Target, eRF1 domain-containing protein: MDLVRIIGENRSERLVILGDKELAPRLGESLPPHLKDRLVGVQSVHQPRELGEMLELALPHFLRAEVREDVDLLSRLKEGVMRGGPATIGEEEVRAMFEQGRVETLILHPRDGDVARAEMHNQLVLIAQDYRTEVAFVDEPGVLDETDGVGALLRW

Starting nanobody: EVQLVESGGGLVQAGDSLRLSCTASGRTSGSIYMAWFRQAPGKEREFVSVIFLERGRTDYADSVRGRFSISADSAKNTVYLQMNSLKPEDTAVYYCAVLDLVKDETTGEYLILVHWGQGTQVTVSS

Folding the sequences together gives this model.
Amino acid sequence: MDLVRIIGENRSERLVILGDKELAPRLGESLPPHLKDRLVGVQSVHQPRELGEMLELALPHFLRAEVREDVDLLSRLKEGVMRGGPATIGEEEVRAMFEQGRVETLILHPRDGDVARAEMHNQLVLIAQDYRTEVAFVDEPGVLDETDGVGALLRW
Amino acid sequence: EVQLVESGGGLVQAGDSLRLSCTASGRTSGSIYMAWFRQAPGKEREFVSVIFLERGRTDYADSVRGRFSISADSAKNTVYLQMNSLKPEDTAVYYCAVLDLVKDETTGEYLILVHWGQGTQVTVSS
């Protein structure tokens, strides 16, 4: 069976291998480069499991990759704001940037129990969809901790 | 590239129902599963539900079994999550995902590929 033929060409996908503790790492090492770039984890599983269980075993690997990406987003947001680059923080500022078509990535930091923030975040997601803007909900600590939980990376 | 757009999030009261939808656009050929995950603030993202599109088989996390129902409309490239009897513990950002599960017949290993949607916020107040 040709793994390249079966695994799609969607480069935004992330990949986890599940299987035997000896064979699964070897499969990972043998992947073509474009699949290796998407590999975020290898998980040993010694007997068949239901799909839900396999997904739960794979999930920590997917999440570690997302944490790295989220940390990077928050770092870029902080640097942009602090050094006058293309970034902003705050609901009013971000809404103004949407009106100018400047928002590249909307970054949202949810807070447990904060209903008003959640409602505002959902409104911003709808706006982002209209502008075809990327949205990231980030749970990592950083520059948004003491804010309304809204930031944006800007195209200019 | 595949794009996933979730919708239907919002604020509801405990005991209410809410329906989320996820529409896939772009290239989705070869994908055989669509799933919902969720992440509460300060917690790890967790599996909620999955549907095997070819046969309609479904699976659920124990915490939502009997309350949530996943379904698909293949003509619209859309999957739905019907959430009934909502509790404050269901408060989270809900993510749609497209999954491909591939078995390597030579080694017997499984490969899971995932593409995440951007998320929709659900808040359940008491």
């Amino acid at each position: 069976m040709d793994l390249v033929r079966i695994i799609g060409e969607n480069r935004s996908e992330r990949l986890v291998i599940l299987g035997d503790k000896e064979l699964a790492p070897r499969l990972g090492e043998s992947l073509p480069p474009h699949l290796k770039d998407r590999l975020v984890g290898v998980q040993s599983v010694h007997q068949p499991r239901e799909l839900g269980e396999m997904l739960e075993l794979a999930l920590p690997h997917f999440l570690r990759a997302e944490v790295r990406e989220d940390v990077d987003l928050l770092s870029r947001l902080k640097e942009g704001v602090m050094r006058g680059g293309p970034a902003t923080i705050g609901e009013e500022e971000v809404r103004a940037m949407f009106e100018q078509g400047r928002v590249e990535t909307l970054i949202l930091h949810p807070r447990d129990g904060d209903v008003a923030r959640a409602e505002m975040h959902n409104q911003l997601v709808l706006i982002a969809q209209d502008y075809r803007t990327e949205v990231a909900f980030v749970d990592e600590p950083g520059v948004l901790d003491e804010t309304d939980g809204v930031g944006a990376l800007l195209r200019w | 590239e595949v794009q996933l757009v979730e919708s239907g999030g919002g604020l509801v009261q405990a005991g209410d129902s809410l329906r989320l939808s996820c529409t896939a656009s772009g290239r989705t050929s070869g994908s055989i599963y669509m799933a919902w995950f969720r992440q509460a603030p300060g917690k790890e993202r967790e599996f909620v539900s999955v549907i095997f599109l070819e046969r309609g088989r479904t699976d659920y996390a124990d915490s939502v079994r009997g309350r949530f129902s996943i379904s698909a409309d293949s003509a619209k490239n859309t999957v739905y999550l019907q959430m009934n009897s909502l509790k404050p513990e269901d408060t989270a950002v809900y993510y749609c995902a497209v999954l491909d599960l591939v078995k390597d017949e030579t080694t017997g290993e499984y490969l899971i590929l995932v593409h995440w949607g951007q998320g929709t916020q659900v808040t359940v107040s008491s």

All structures and binding effects described here were predicted by computation, and none was measured in an experiment.

## Trial 1: Positions 109 and 111

E109→V + L111→I, in the binder's CDR3, scored above the starting design and became the baseline. E109 had hydrogen-bonded to the backbone of target D20, but its charged side chain lay against the target's nonpolar L23, A24 and L27. Valine gave up the bond and kept that packing, plausibly a better chemical match. Isoleucine at 111 retained target L3, I7, L15 and L27 while losing I17. Neither replacement could be credited alone.

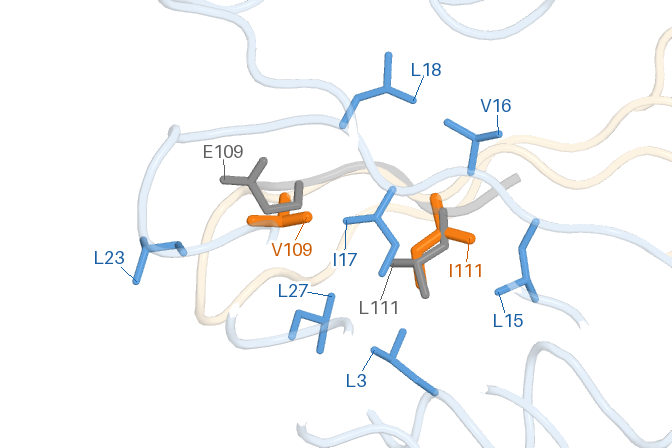
E109→V + L111→I near target L3, L15, L23 and L27, with old side chains gray, new ones orange and target residues blue. Each close-up shows one of several predicted models, with close polar atoms joined by dashes; a bond that most other predictions lack is treated as absent in the text.

## Trial 2: Position 99

L99→F, also in CDR3, brought a predicted gain and was added to the baseline. Leucine had only grazed target L55, whereas phenylalanine rested against both L55 and F62. The larger ring probably bridged a gap to this hydrophobic helical face.

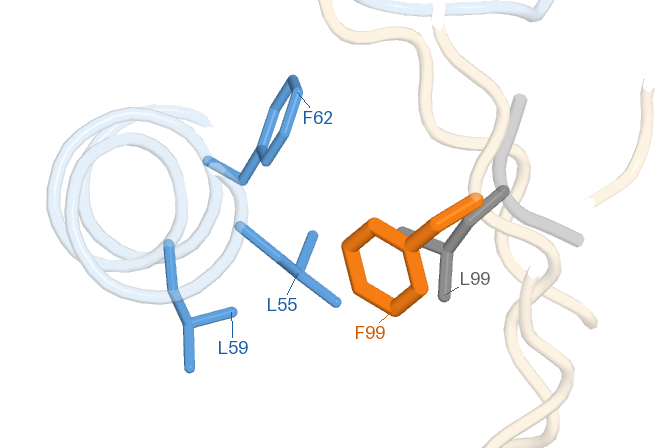
L99→F beside target L55, L59 and F62.

## Trial 3: Positions 112 and 113

With I112→L + L113→H, the modelled interface deteriorated and the baseline stood. CDR3 residue 112 kept its backbone hydrogen bond to target V16 but exchanged target L18 and A58 for L55. Histidine at 113 lost target I7, and binder I111 slipped from target L3 and I7. A polar ring may have suited this nonpolar patch poorly, although the two effects were not separated.

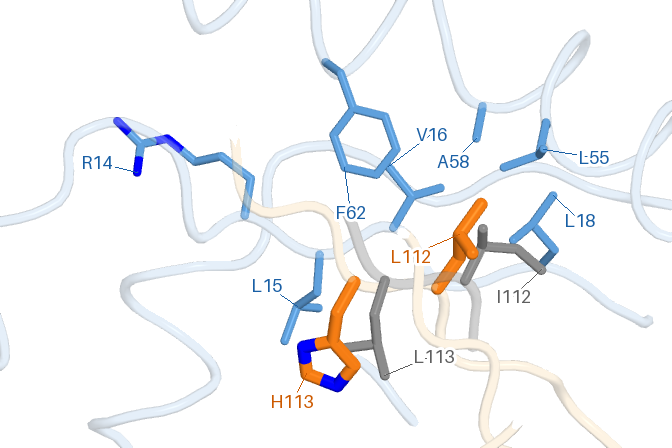
I112→L + L113→H with target L15, V16, L18, L55 and F62.

## Trial 4: Position 32

I32→L, in CDR1, scored level with the baseline and was not kept. Neither isomer made lasting contact with the target, so moving the side chain's branch point apparently mattered little.

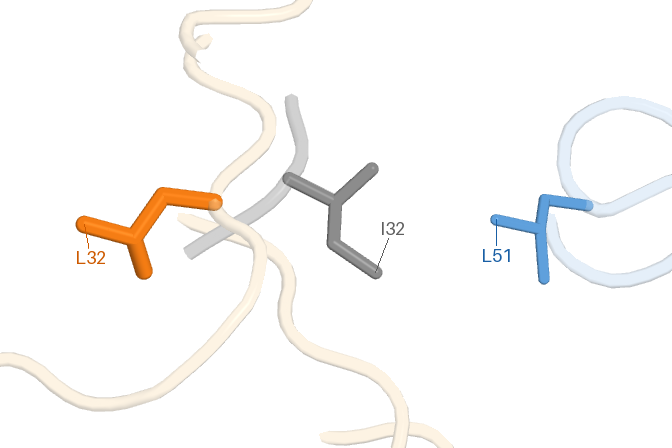
I32→L shown with target L51.

## Trial 5: Position 32 again

I32→V left the prediction essentially unchanged and was also set aside. The smaller valine likewise had no stable partner on the target, consistent with a position outside the interface.

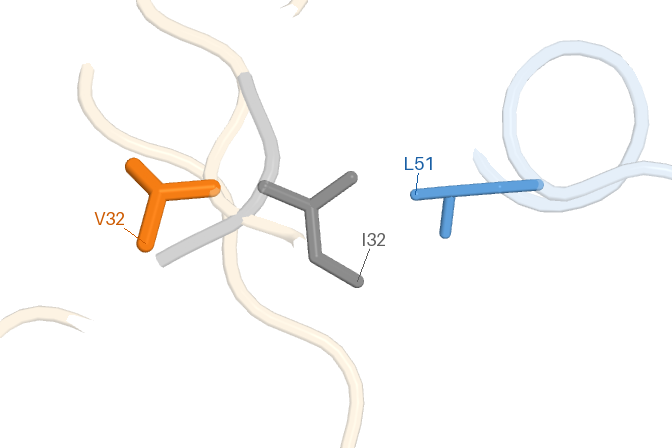
I32→V shown with target L51.

## Trial 6: Position 109

V109→I produced no clear predicted gain or loss, so valine stayed. Isoleucine held target L23 and L27 but no longer met I17 or A24. The extra carbon seemed to be tolerated without adding useful packing.

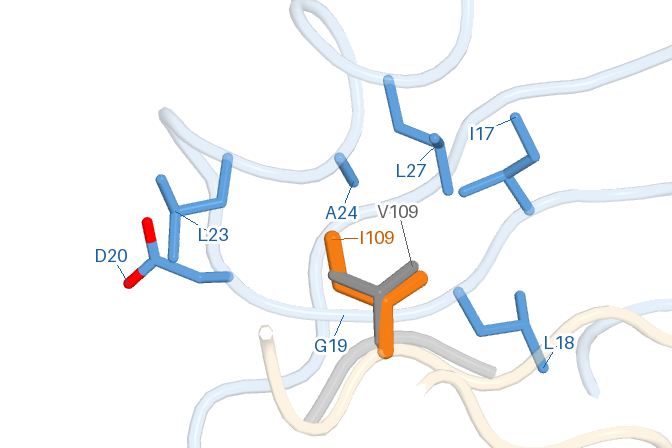
V109→I among target I17, L23, A24 and L27.

## Trial 7: Positions 109 and 111 again

V109→E + I111→L, which restored two starting residues, scored below the baseline and was dropped. Glutamate recovered its hydrogen bond to the backbone of target D20 but lost I17, and leucine at 111 lost target I7. As in trial 1, the bond may not have repaid the cost of drawing a carboxylate out of water onto a nonpolar surface, though position 111 could have contributed.

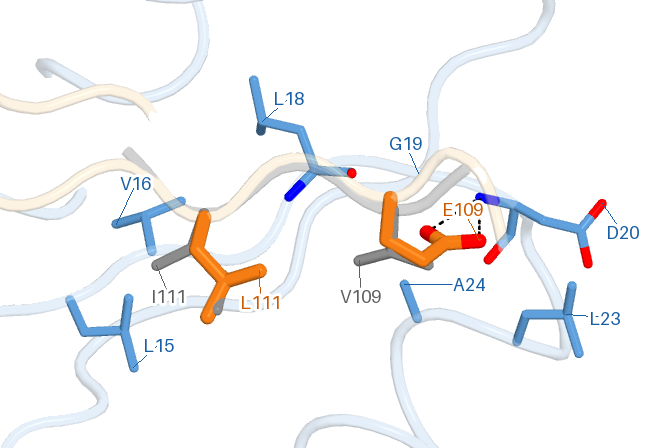
V109→E + I111→L with target L15, G19, D20, L23 and A24.

## Trial 8: Position 112

I112→M scored about the same as the baseline and was not adopted. The backbone bond to target V16 and the contact with F62 persisted, while other packing moved from target L18 and A58 to M54 and L55. Flexible methionine appeared to trade one set of hydrophobic neighbours for a comparable one.

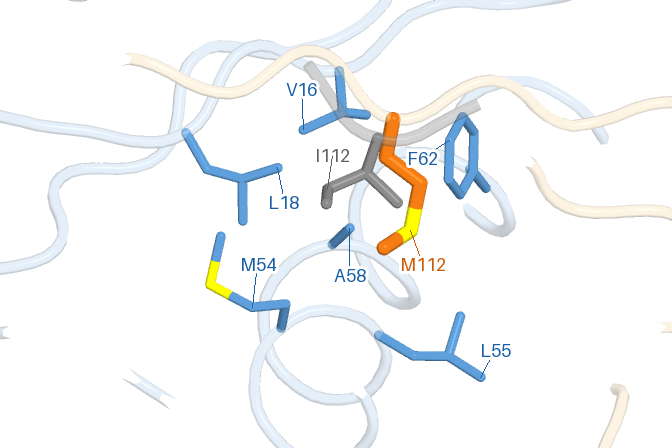
I112→M among target V16, L18, M54, L55, A58 and F62.

## Trial 9: Position 114

A predicted loss followed V114→P, near the end of CDR3, and valine was retained. Its backbone had been hydrogen-bonded to that of R14, in a target strand. Proline still touched target F62 but bonded to S12 instead, and binder F99 and L101 lost target F62 and L51, respectively. Proline lacks an amide hydrogen and restricts backbone geometry, which probably disturbed the strand pairing.

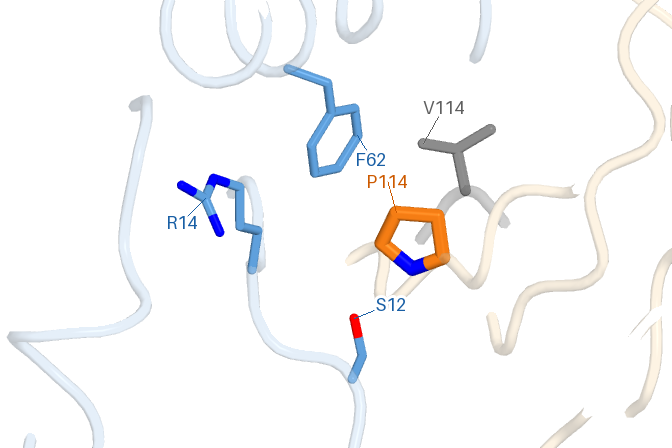
V114→P beside target S12, R14 and F62.

## Trial 10: Positions 109 and 113

V109→R + L113→Y scored far below the baseline and was discarded. Valine had lain against target I17, L23, A24 and L27, and leucine against target I7 and L15. The variant could not be placed reliably, so its contacts were unknown. A long charged side chain, a bulky phenol or both may have been too much for these nonpolar sites.

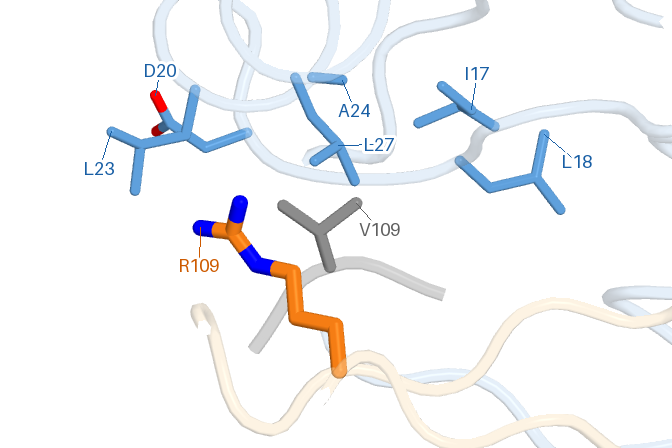
V109→R, with the variant laid onto the baseline pose, near target I17, L23, A24 and L27.

## Trial 11: Positions 99 and 101

F99→H + L101→G caused a large predicted loss, leaving the baseline in place. Histidine kept target L55 but lost F62, and glycine left only a trace of leucine's contact with target L51. Both CDR3 replacements withdrew hydrophobic surface from the target helix, and glycine may also have loosened the loop. A new hydrogen bond from binder Y110 to the backbone of target R49 evidently did not compensate.

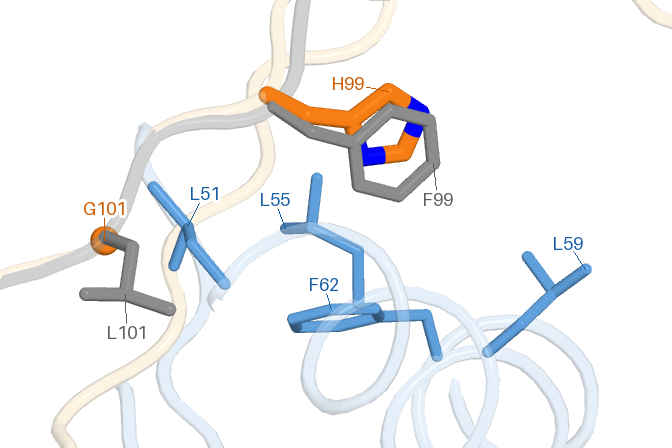
F99→H + L101→G along target L51, L55, L59 and F62.

## Trial 12: Positions 99 and 114

Under F99→L + V114→E, the modelled interface deteriorated sharply, and neither replacement was kept. Both positions lost target F62, and the binder shifted. Residue 114 also lost its backbone bond to target R14, and its new negative charge lay close to target E13. Repulsion and broken strand pairing probably compounded the removal of the aromatic ring.

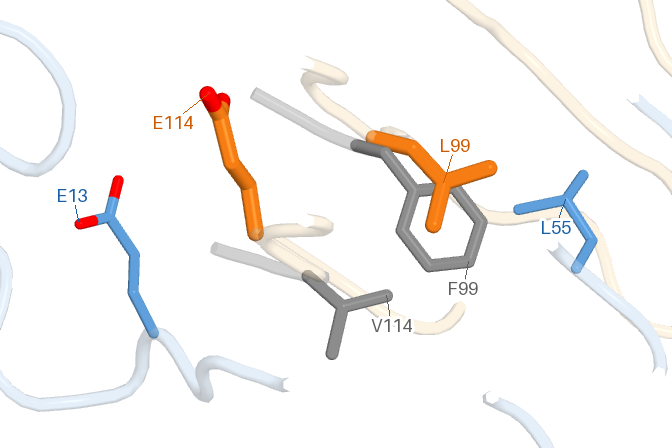
F99→L + V114→E near target E13 and L55, with the old binder laid onto the new pose.

## Trial 13: Positions 99 and 109

F99→L + V109→E scored far below the baseline and was not carried forward. Leucine reached target L55 but not F62, while glutamate again bonded to the backbone of target D20 from beside L23, A24 and L27. The difference exceeded that seen for position 99 alone in trial 2, suggesting that glutamate at 109 carried a cost of its own.

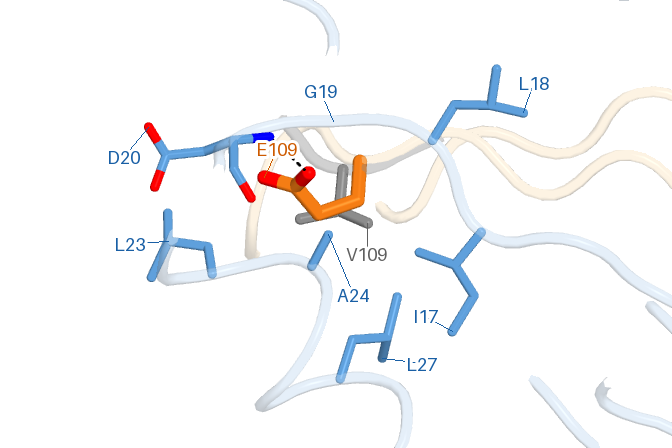
V109→E with target G19, D20, L23, A24 and L27.

## Trial 14: Positions 99 and 105

F99→L + E105→Q gave a predicted loss, and the baseline held. Position 99 again lost target F62. In CDR3, E105 had merely brushed target M1, and glutamine found no regular partner. In light of trial 2, the missing phenyl ring was the likelier cause.

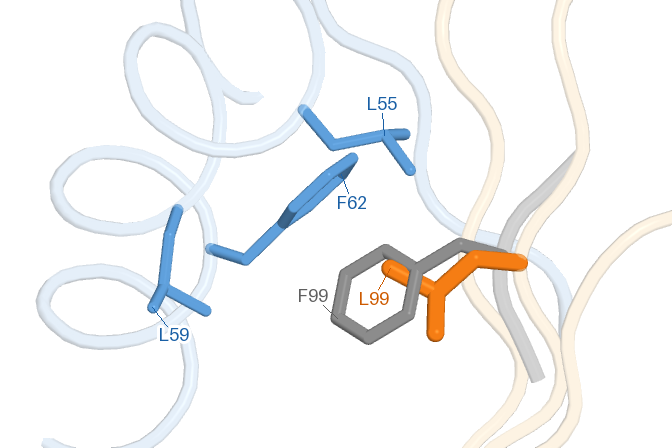
F99→L beside target L55, L59 and F62.

## Trial 15: Position 113

With L113→M, the modelled interface neither improved nor deteriorated appreciably, and leucine stayed. Both side chains lay against target I7 and L15, suggesting that this site accepted either a branched or an unbranched hydrophobic group of similar size.

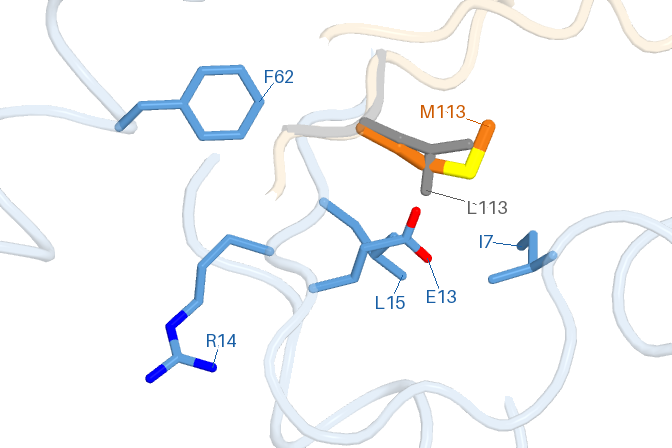
L113→M near target I7, E13 and L15.

## Trial 16: Asparagine at 99

F99→N led to a large predicted loss and was rejected. A small polar amide replaced the ring that had spanned target L55 and F62, and no dependable binding arrangement emerged. New contacts could not be assessed, but so large an effect from one replacement implied that hydrophobic packing here helped anchor the binder.

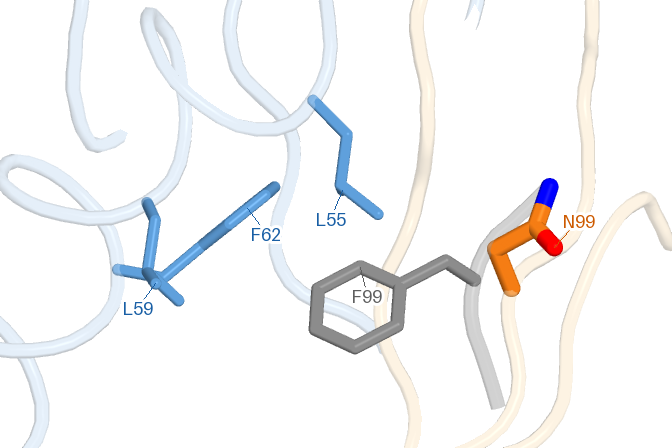
F99→N, with the variant laid onto the baseline pose, near target L55, L59 and F62.

## Trial 17: Positions 101 and 104

L101→F + D104→N, both in CDR3, scored on a par with the baseline, which was retained. Phenylalanine met target L51 just as leucine had. Aspartate had only skimmed target M1 and L3, whereas asparagine settled against L27. Neither this contact nor added packing by binder Y110 and I112 translated into a net predicted benefit.

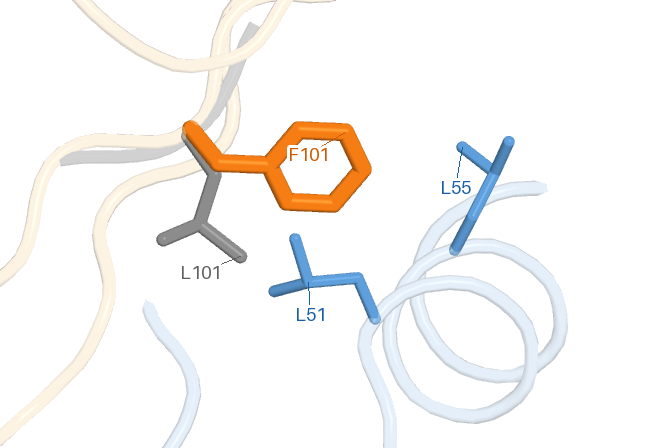
L101→F beside target L51 and L55.

## Trial 18: Tyrosine at 99

F99→Y scored below the baseline, so phenylalanine remained. Tyrosine touched the same target residues, L55 and F62, and the contacts therefore did not explain the loss. One possibility was that its hydroxyl was costly to bury in nonpolar surroundings.

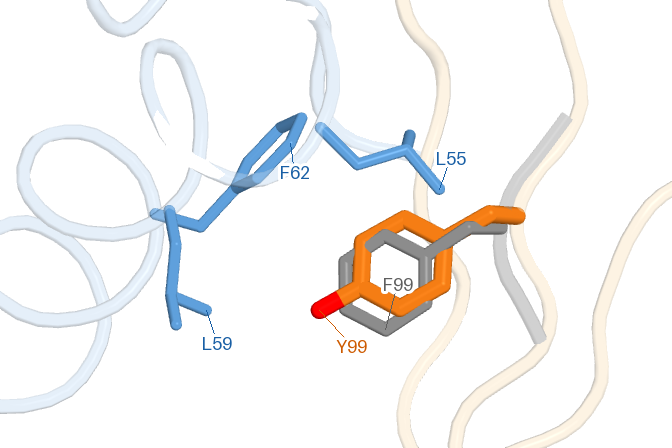
F99→Y beside target L55, L59 and F62.

## The resulting design

The best design carried L99→F + E109→V + L111→I from trials 1 and 2. It scored far above the starting nanobody, and its interface was predicted with confidence.

Final sequence: EVQLVESGGGLVQAGDSLRLSCTASGRTSGSIYMAWFRQAPGKEREFVSVIFLERGRTDYADSVRGRFSISADSAKNTVYLQMNSLKPEDTAVYYCAVFDLVKDETTGVYIILVHWGQGTQVTVSS

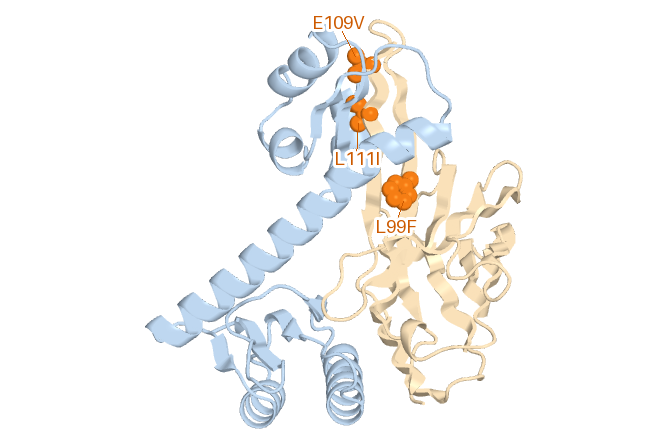
The whole final complex, with the target pale blue, the binder pale orange and the side chains that differ from the start as orange spheres.

## What the predictions favored

The predictions favored a CDR3 that paired with a target strand, through backbone hydrogen bonds from binder Y110, I112 and V114 to target L18, V16 and R14. Nonpolar side chains suited the sites alongside: valine or isoleucine at 109 against target L23 and L27, isoleucine or methionine at 112 against target F62, and leucine or methionine at 113 against target I7 and L15. Isoleucine at 111 was favored together with valine at 109 but was never tested alone.

The clearest preference was for phenylalanine at binder position 99, spanning target L55 and F62. Nearby, leucine or phenylalanine at 101 covered target L51. The framework also made contacts, including binder F37 with target L59 and binder W116 with target L63 and E66, although these positions were not varied.

The predictions disfavored smaller or more polar residues at 99, glutamate at 109 and proline at 114. Arginine at 109, histidine or tyrosine at 113, leucine at 112, glycine at 101 and glutamate at 114 appeared only in losing pairs, so the case against each was less certain.